Interviewer: The target is indole-3-glycerol phosphate synthase from Clostridia: MILDEIVKAKRPQLELEKQNMPLTKIIEECSGKVTRDFKKVLGKEEISIIAEIKKASPSKGIIVEDFDPVGIAKIYESIDIDAVSVLTEKNFFKGSDKYISKVKGVNSKPILRKDFIIDTYQIYQSKFIGADAILLITAILKDKLKDYYNLAQSIGLQCLVEVHDEEELEIALEAGCSIVGINNRNLKDFTEDLKNTERIIKKIPEKVLVVSESAIKAPEDIRYLKELGVNAVLIGETFMRNIKDEYKLRDFIKQSKF

The starting nanobody, numbered sequentially along its chain, is: EVQLLESGGGEVQPGGSLRLSCAASGFTISTTEISWYRQAPGKQREWVSHISPDGSTVYAESVKGRFTISRDNAKNTLYLQMSSLRAEDTAVYYCARIYIENNKIGLVWGQGTLVTVKP

In silico complex, binder last:
Amino acid sequence: MILDEIVKAKRPQLELEKQNMPLTKIIEECSGKVTRDFKKVLGKEEISIIAEIKKASPSKGIIVEDFDPVGIAKIYESIDIDAVSVLTEKNFFKGSDKYISKVKGVNSKPILRKDFIIDTYQIYQSKFIGADAILLITAILKDKLKDYYNLAQSIGLQCLVEVHDEEELEIALEAGCSIVGINNRNLKDFTEDLKNTERIIKKIPEKVLVVSESAIKAPEDIRYLKELGVNAVLIGETFMRNIKDEYKLRDFIKQSKF
Amino acid sequence: EVQLLESGGGEVQPGGSLRLSCAASGFTISTTEISWYRQAPGKQREWVSHISPDGSTVYAESVKGRFTISRDNAKNTLYLQMSSLRAEDTAVYYCARIYIENNKIGLVWGQGTLVTVKP
Repeated sequence: MILDEIVKAKRPQLELEKQNMPLTKIIEECSGKVTRDFKKVLGKEEISIIAEIKKASPSKGIIVEDFDPVGIAKIYESIDIDAVSVLTEKNFFKGSDKYISKVKGVNSKPILRKDFIIDTYQIYQSKFIGADAILLITAILKDKLKDYYNLAQSIGLQCLVEVHDEEELEIALEAGCSIVGINNRNLKDFTEDLKNTERIIKKIPEKVLVVSESAIKAPEDIRYLKELGVNAVLIGETFMRNIKDEYKLRDFIKQSKF
Repeated sequence: EVQLLESGGGEVQPGGSLRLSCAASGFTISTTEISWYRQAPGKQREWVSHISPDGSTVYAESVKGRFTISRDNAKNTLYLQMSSLRAEDTAVYYCARIYIENNKIGLVWGQGTLVTVKP
């Protein structure tokens, strides 16, 4: 399973990171860092769009050959999106922690660090590198989710808590999570089905913000999700494959926001 | 009130051993990110070792294999077992914990304990 492979590869990377940048040094350098309000931009009446900066993925390979995260961030600043998601996972997504500060320097939107958090070190690290929000994956964290969520909140980071099914949703709701991401991709076989959002959202309290992730290819998909009560969509591949055509991106967004 | 009180410093010959203690009060050491630091005369304070709530440990390269960080949760006390001591280990040793309040993070320091390795 790809999630297990990513977690396995992350562990030795983290040991090296901890040695090179000790946690207390991170804390000394975090003084004065202020986060942008990720939750606020998702709570609007119209659908909110989280636009992703992603070079590659395990299922799709290289999506953008000439990858320029700063240039992409400038394009995202000029169009009507609400938040930016930045992949920082190095091996499978070809991301970098350094992209967060670079993107933040040219884009005013809240920045979600899209990575695989398996250790509380990464929560502190996320604030240090300038993220405004982090991804917490219920399938990875399980019974640790509540403690990780509380730690992130205590240092001013908001969380997108990802679930794949109803069992994971119950864990997320019990932890007190206020923003839930429903992943429409099956992690075992990579099949995608927007109806996964329909099944899960029925059990989410109205006060909890809902993000639908993966499988969003056309404005019609967004209209369907909005009718289900989804507050925001996270769009990666669709935007990355069309990043050189700003007119097409603007048209997509215009048809999606209503 | 939060306090950290280091002890166990003293004079030692090269190759010798010492065990430093950091008694914690006002918080529970087992749920806290906590480190040892040291400061040699005329130099900047440098990080030595860290222990996390889950028990995982990390060491600076200069002390790896010679120093061991541990804690006794029943005594609410952090330890640094130092062995194979060298002249360059001479410093005031401090414990420091992570402090979180009002979405801000910082460090709380103890008063330090002096370790002198004789030439």

Designer: All structures and outcomes here are computed predictions, not measurements.

Interviewer: Evaluate I105A in the nanobody: is it predicted to be a better binder, a worse one, or equivalent?

Designer: Worse, so the starting design stays. In CDR3, I105 rests against the target's I27, C30 and I155. With alanine there is no reliable bound structure, probably because a methyl group covers too little of that hydrophobic patch.

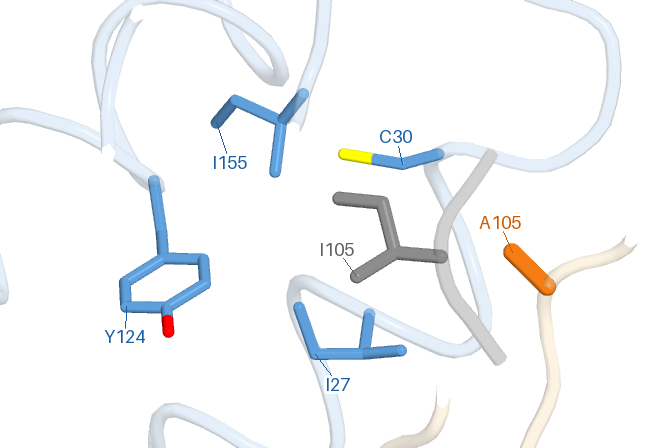
I105A overlaid on the earlier pose, with the old side chain gray, the new one orange, and target I27, C30, Y124 and I155 blue. Dashes in these pictures mark polar contacts in a single prediction; the description keeps to bonds found in a majority of the models.

Interviewer: If we make I34M, do we lose predicted affinity?

Designer: Yes, it falls, and isoleucine stays. This CDR1 residue has no consistent contact with the target, yet methionine leaves the binder's placement uncertain. The contacts don't explain why.

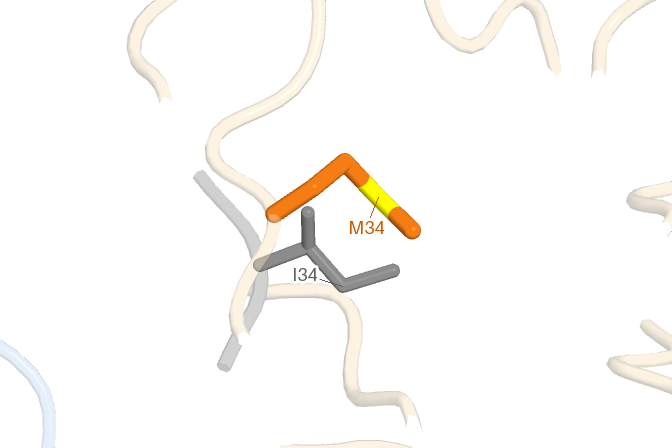
I34M, with no target residue near enough to draw.

Interviewer: Is E33D+Y99N modelled as stronger or weaker than the best design so far?

Designer: Stronger, and both substitutions carry forward. In CDR1, E33 lies against target L23 and Y124. The shorter aspartate keeps L23 and hydrogen-bonds to target T120, so its reach may suit that hydroxyl better. CDR3 position 99 has no steady contact before or after, but neither change can take the credit alone.

Elsewhere, binder P53 meets target T120. Binder N103 trades target G156 and a backbone hydrogen bond to K127 for contact with I155, while binder L107 leaves target I27.

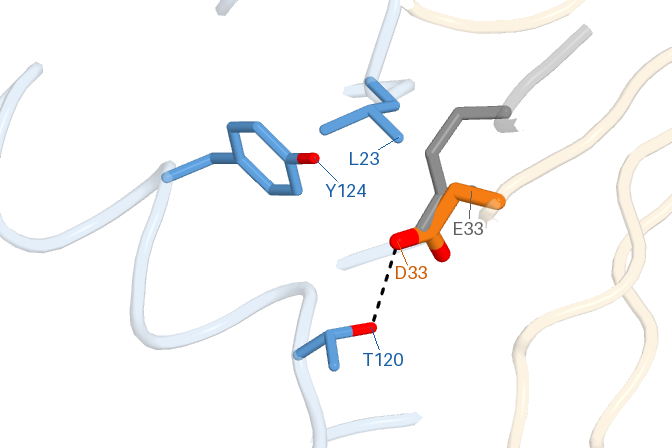
E33D with target L23, T120 and Y124.

Interviewer: Does S52R make this a better binder in the predictions?

Designer: No, a far worse one, so it is dropped. S52 in CDR2 only grazes target K18, D119 and T120. Arginine could in principle pair with D119, but no convincing complex emerges. Its bulk, or its positive charge near K18, may be the obstacle.

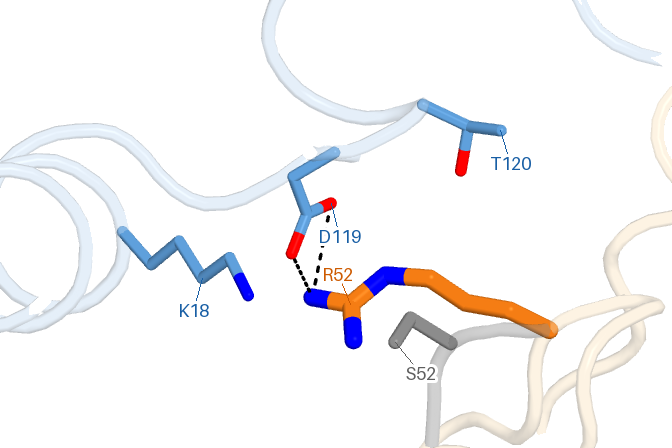
S52R with target K18, D119 and T120.

Interviewer: True or false: I29V+V58A is expected to outperform the best design so far.

Designer: True, and both are kept. Position 29 in CDR1 has no stable contact either way. In CDR2, V58 touches target K18 and Q19, whereas alanine touches only K18. Framework W47 now meets Q19, binder S52 hydrogen-bonds to target D119, and binder L107 regains target I27. Smaller side chains may let their neighbours settle closer, though the two effects can't be separated.

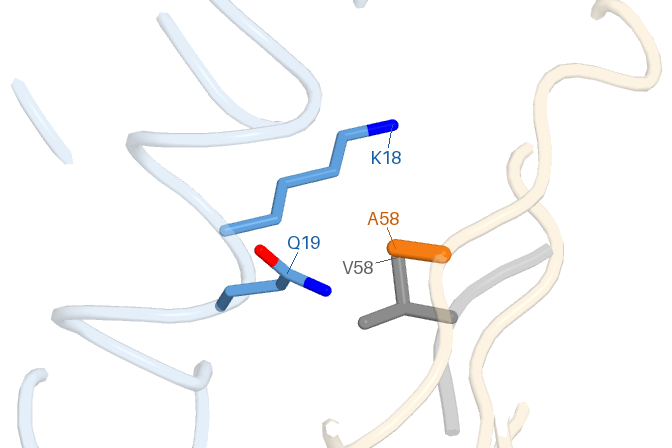
V58A with target K18 and Q19.

Interviewer: How does I98V+I105P come out in predicted binding: better, worse, or equivalent?

Designer: Far worse, and neither is kept. In CDR3, I98 sits against target L23 and Y124, and I105 against target I27, Y124 and I155. The variant can't be placed with confidence. Both changes remove hydrophobic surface, and proline also constrains the backbone, so either could be responsible.

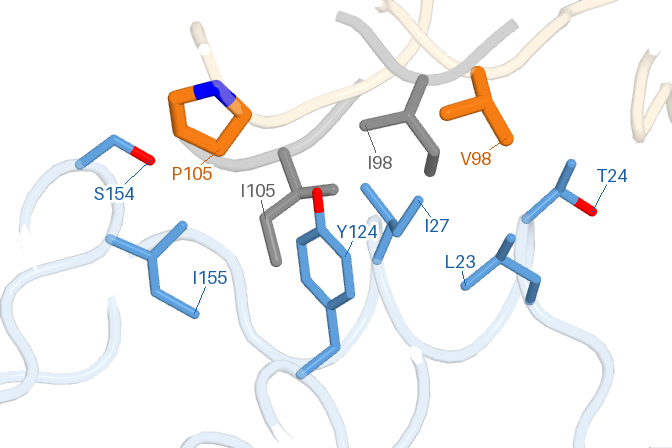
I98V+I105P with target L23, T24, I27, Y124, S154 and I155.

Interviewer: If we make I98L, does predicted affinity drop?

Designer: Yes, sharply, so I98 stays. Leucine matches isoleucine in size and is similarly hydrophobic, but branches farther from the backbone. It gives no dependable complex, which suggests that shape matters in the fit against target L23 and Y124.

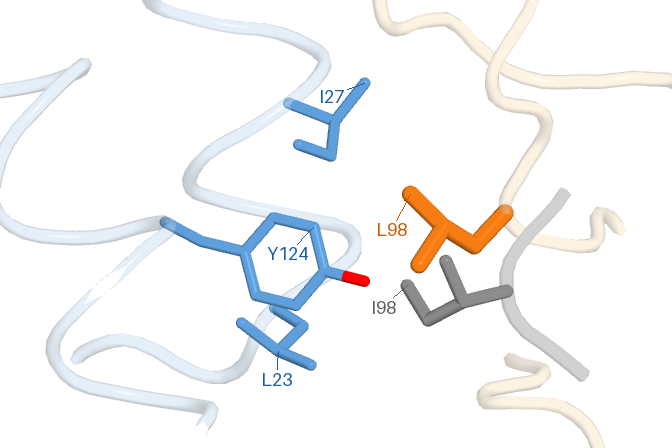
I98L with target L23, I27 and Y124.

Interviewer: Is P53H predicted to bind more strongly or more weakly than the best design so far?

Designer: Much more weakly, so proline remains. P53 in CDR2 leans on target T120, and with histidine the binding mode is unresolved. The larger ring may not fit, or the loop may need proline's rigidity.

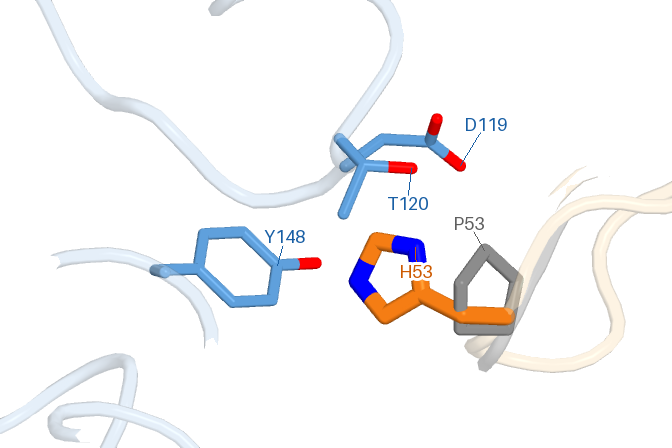
P53H overlaid on the earlier pose, with target D119, T120 and Y148.

Interviewer: Does D33L+S52A improve modelled binding?

Designer: No, it makes it far worse, and both are discarded. In the best design so far, binder D33 touches target L23 and Y124 and hydrogen-bonds to T120 and Y124, while binder S52 hydrogen-bonds to target D119. Leucine removes a negative charge near the acidic D119, but neither new side chain can form those bonds. That may be why no clear pose appears.

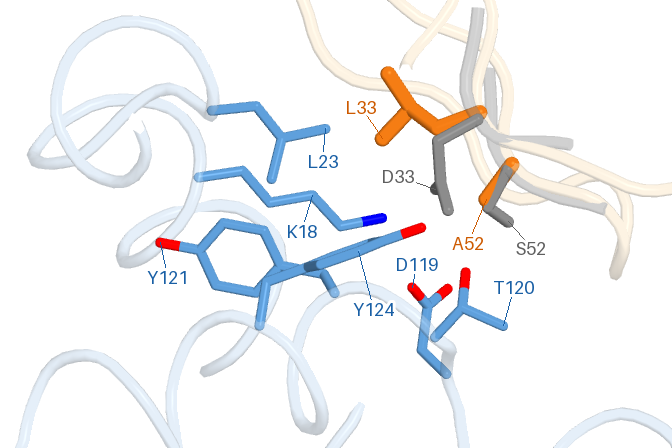
D33L+S52A overlaid on the earlier pose, with target K18, L23, D119, T120, Y121 and Y124.

Interviewer: True or false: I105A, now made in the best design so far, would outperform it in predicted binding.

Designer: False, it would fall far short, so I105 stays. Here the isoleucine spans target I27, Y124 and I155. As in the first round, alanine leaves the complex uncertain, suggesting that the intervening gains can't replace this hydrophobic contact.

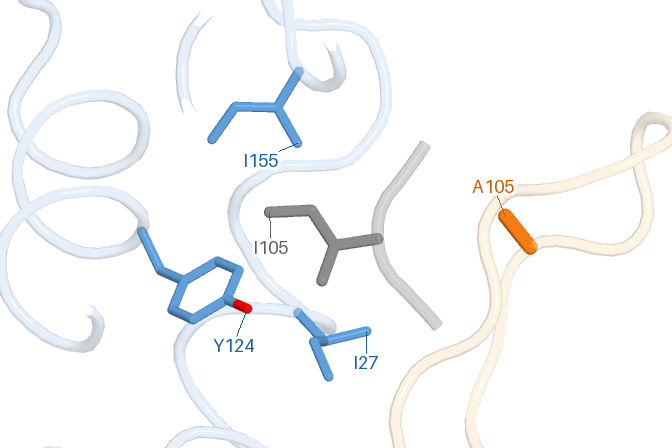
I105A overlaid on the earlier pose, with target I27, Y124 and I155.

Interviewer: Evaluate I98L+I105A: is the predicted binding better, worse, or equivalent?

Designer: Far worse, and the pair is set aside. Each substitution is unfavorable alone, and together they still give no trustworthy structure. The two binder isoleucines share target Y124, and reshaping one apparently doesn't compensate for shortening the other.

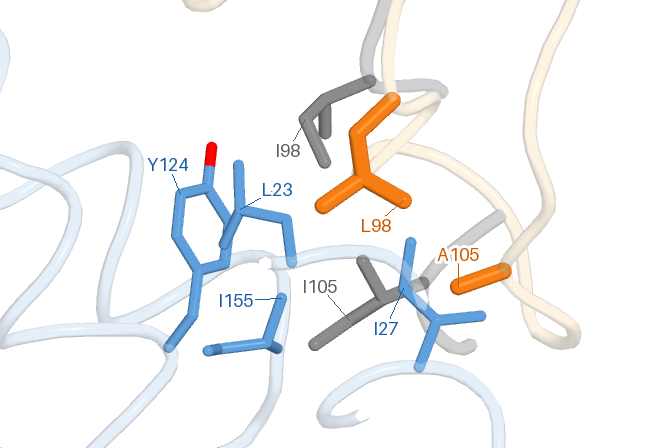
I98L+I105A overlaid on the earlier pose, with target L23, I27, Y124 and I155.

Interviewer: With D33I+D54I, do we expect to lose affinity?

Designer: Yes, a great deal, so both aspartates stay. D33 in CDR1 and D54 in CDR2 lie near target D119, and removing their charges could ease repulsion. But isoleucine also forfeits D33's hydrogen bonds to target T120 and Y124, and the variant has no well-defined placement. Those bonds may outweigh any relief.

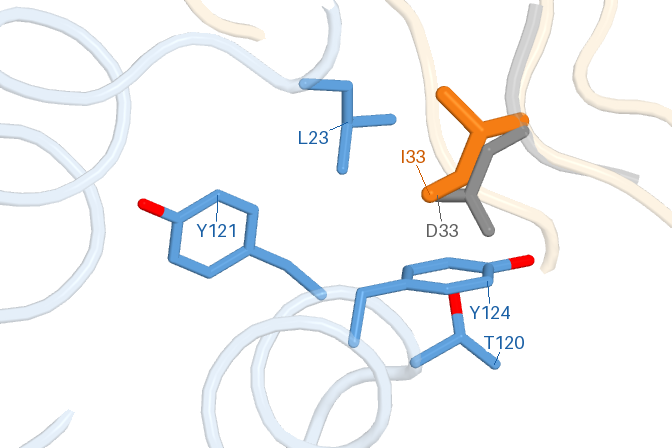
D33I overlaid on the earlier pose, with target L23, T120, Y121 and Y124.

Interviewer: Is I100Y+G106S computed to be stronger or weaker than the best design so far?

Designer: Far weaker, so neither carries forward. In CDR3, I100 lies against target S154 and I155, and G106 just brushes target I27. The variant yields no reliable arrangement. Tyrosine may be too bulky, or serine may restrict a backbone shape that glycine allows.

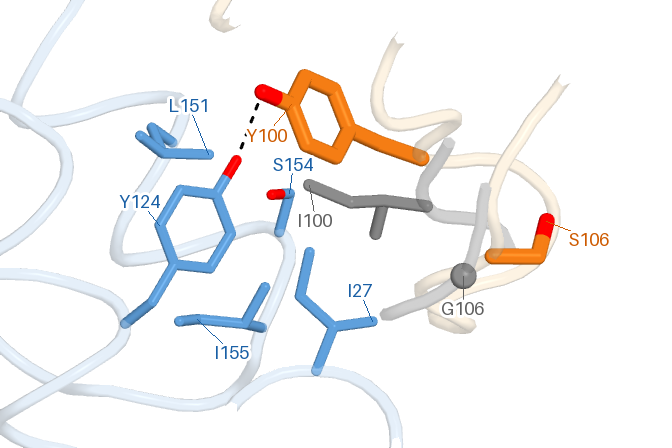
I100Y+G106S with target I27, Y124, L151, S154 and I155.

Interviewer: Does D54K+N103T make a better binder, as modelled?

Designer: No, a worse one, and it isn't kept. Lysine removes binder D54's like-charge pairing with target D119 but finds no steady partner. In CDR3, threonine keeps target I155 and adds S154.

The binder also shifts: its S35 hydrogen-bonds to target T24 and its Y37 reaches target E28. Binder D33 leaves D119 but loses its bond to target T120, and binder W47 loses target Q19. Those losses may outweigh the gains, though neither substitution can be blamed alone.

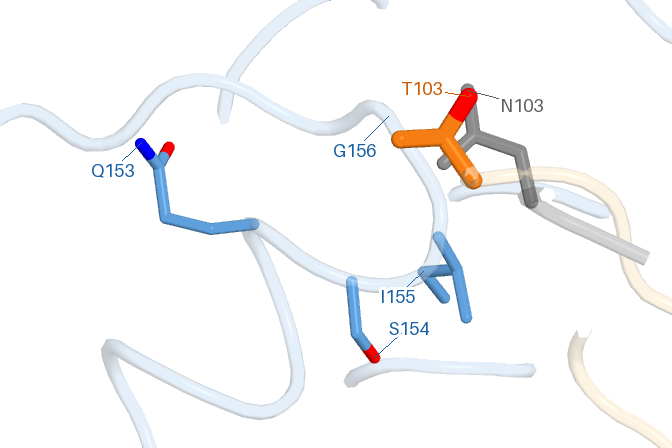
N103T with target Q153, S154, I155 and G156.

Interviewer: True or false: D33V+D54W is predicted to bind better than the best design so far.

Designer: False, it does far worse and is dropped. Both charges near target D119 disappear, yet no credible complex results. Valine can't replace the hydrogen bonds to target T120 and Y124, and tryptophan may crowd this polar patch.

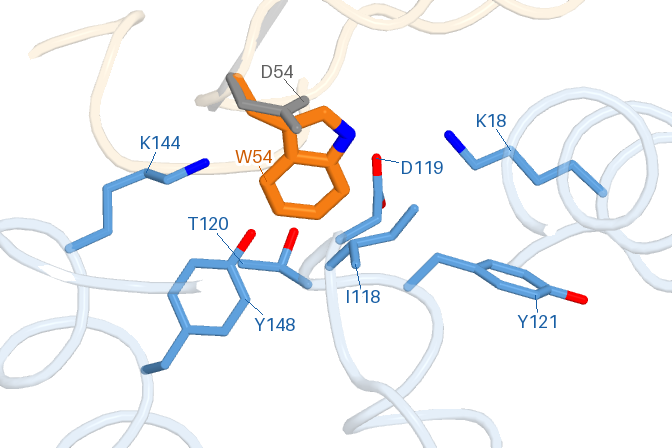
D54W overlaid on the earlier pose, with target residues including K18, D119, T120, K144 and Y148.

Interviewer: Evaluate N103L: better, worse, or equivalent in predicted binding?

Designer: Far better, and it is kept. This CDR3 position touches target I155 before and after, but leucine offers that isoleucine a hydrocarbon surface in place of a polar amide, plausibly a better match. Framework E61 also gains a hydrogen bond to target Q19, so some of the benefit may be indirect.

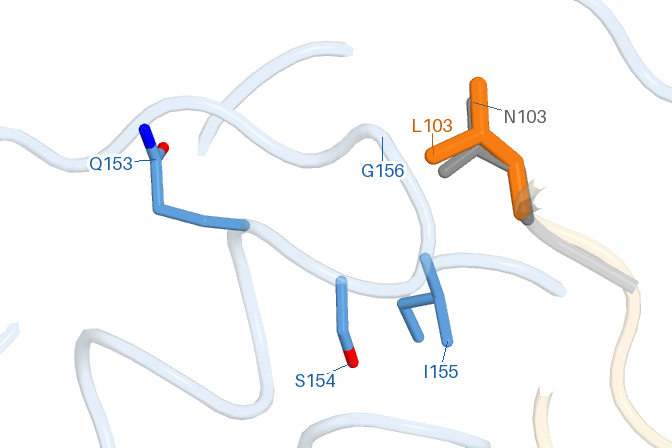
N103L with target Q153, S154, I155 and G156.

Interviewer: Which design is best overall?

Designer: The one carrying I29V+E33D+V58A+Y99N+N103L. It is predicted to bind far better than the start, with a confidently modelled interface. Its sequence is: EVQLLESGGGEVQPGGSLRLSCAASGFTVSTTDISWYRQAPGKQREWVSHISPDGSTAYAESVKGRFTISRDNAKNTLYLQMSSLRAEDTAVYYCARINIENLKIGLVWGQGTLVTVKP

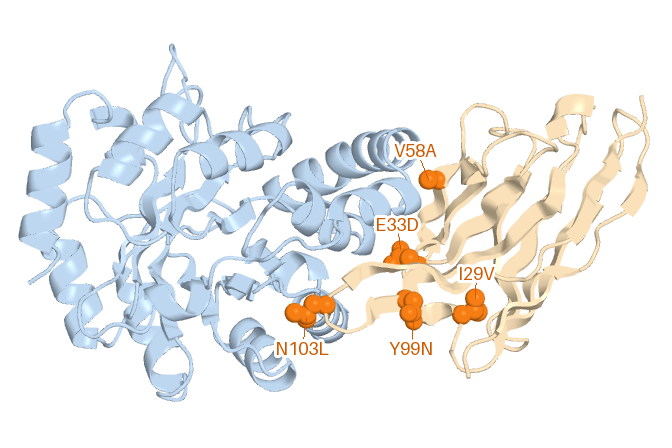
The final complex, with the target pale blue, the binder pale orange, and side chains that differ from the start as orange spheres.

Interviewer: What does this target want from a binder?

Designer: The predictions favor aliphatic CDR3 side chains over the target's L23, I27, Y124 and I155: isoleucines at binder positions 98, 100 and 105, and leucines at 103 and 107.

Beside that patch, they favor short polar side chains, with binder D33 hydrogen-bonding to target T120 and Y124, and binder S52 to target D119. Binder P53 rests on T120, and binder D54, although near D119, forms a salt bridge with target K144 in the final model.

Binder H50 and the small A58 meet target K18, and the framework extends the interface. Its Y37 touches target T24, its W47 covers target K18, Q19 and P22, its E61 bonds to Q19, and its K64 pairs with target E15.

The predictions disfavor shrinking binder I105, reshaping I98, putting methionine at 34, or placing bulky residues at 52 or 53. Every variant that replaces binder D33 with a hydrophobic residue or removes D54's negative charge also fares worse, though each carries two substitutions.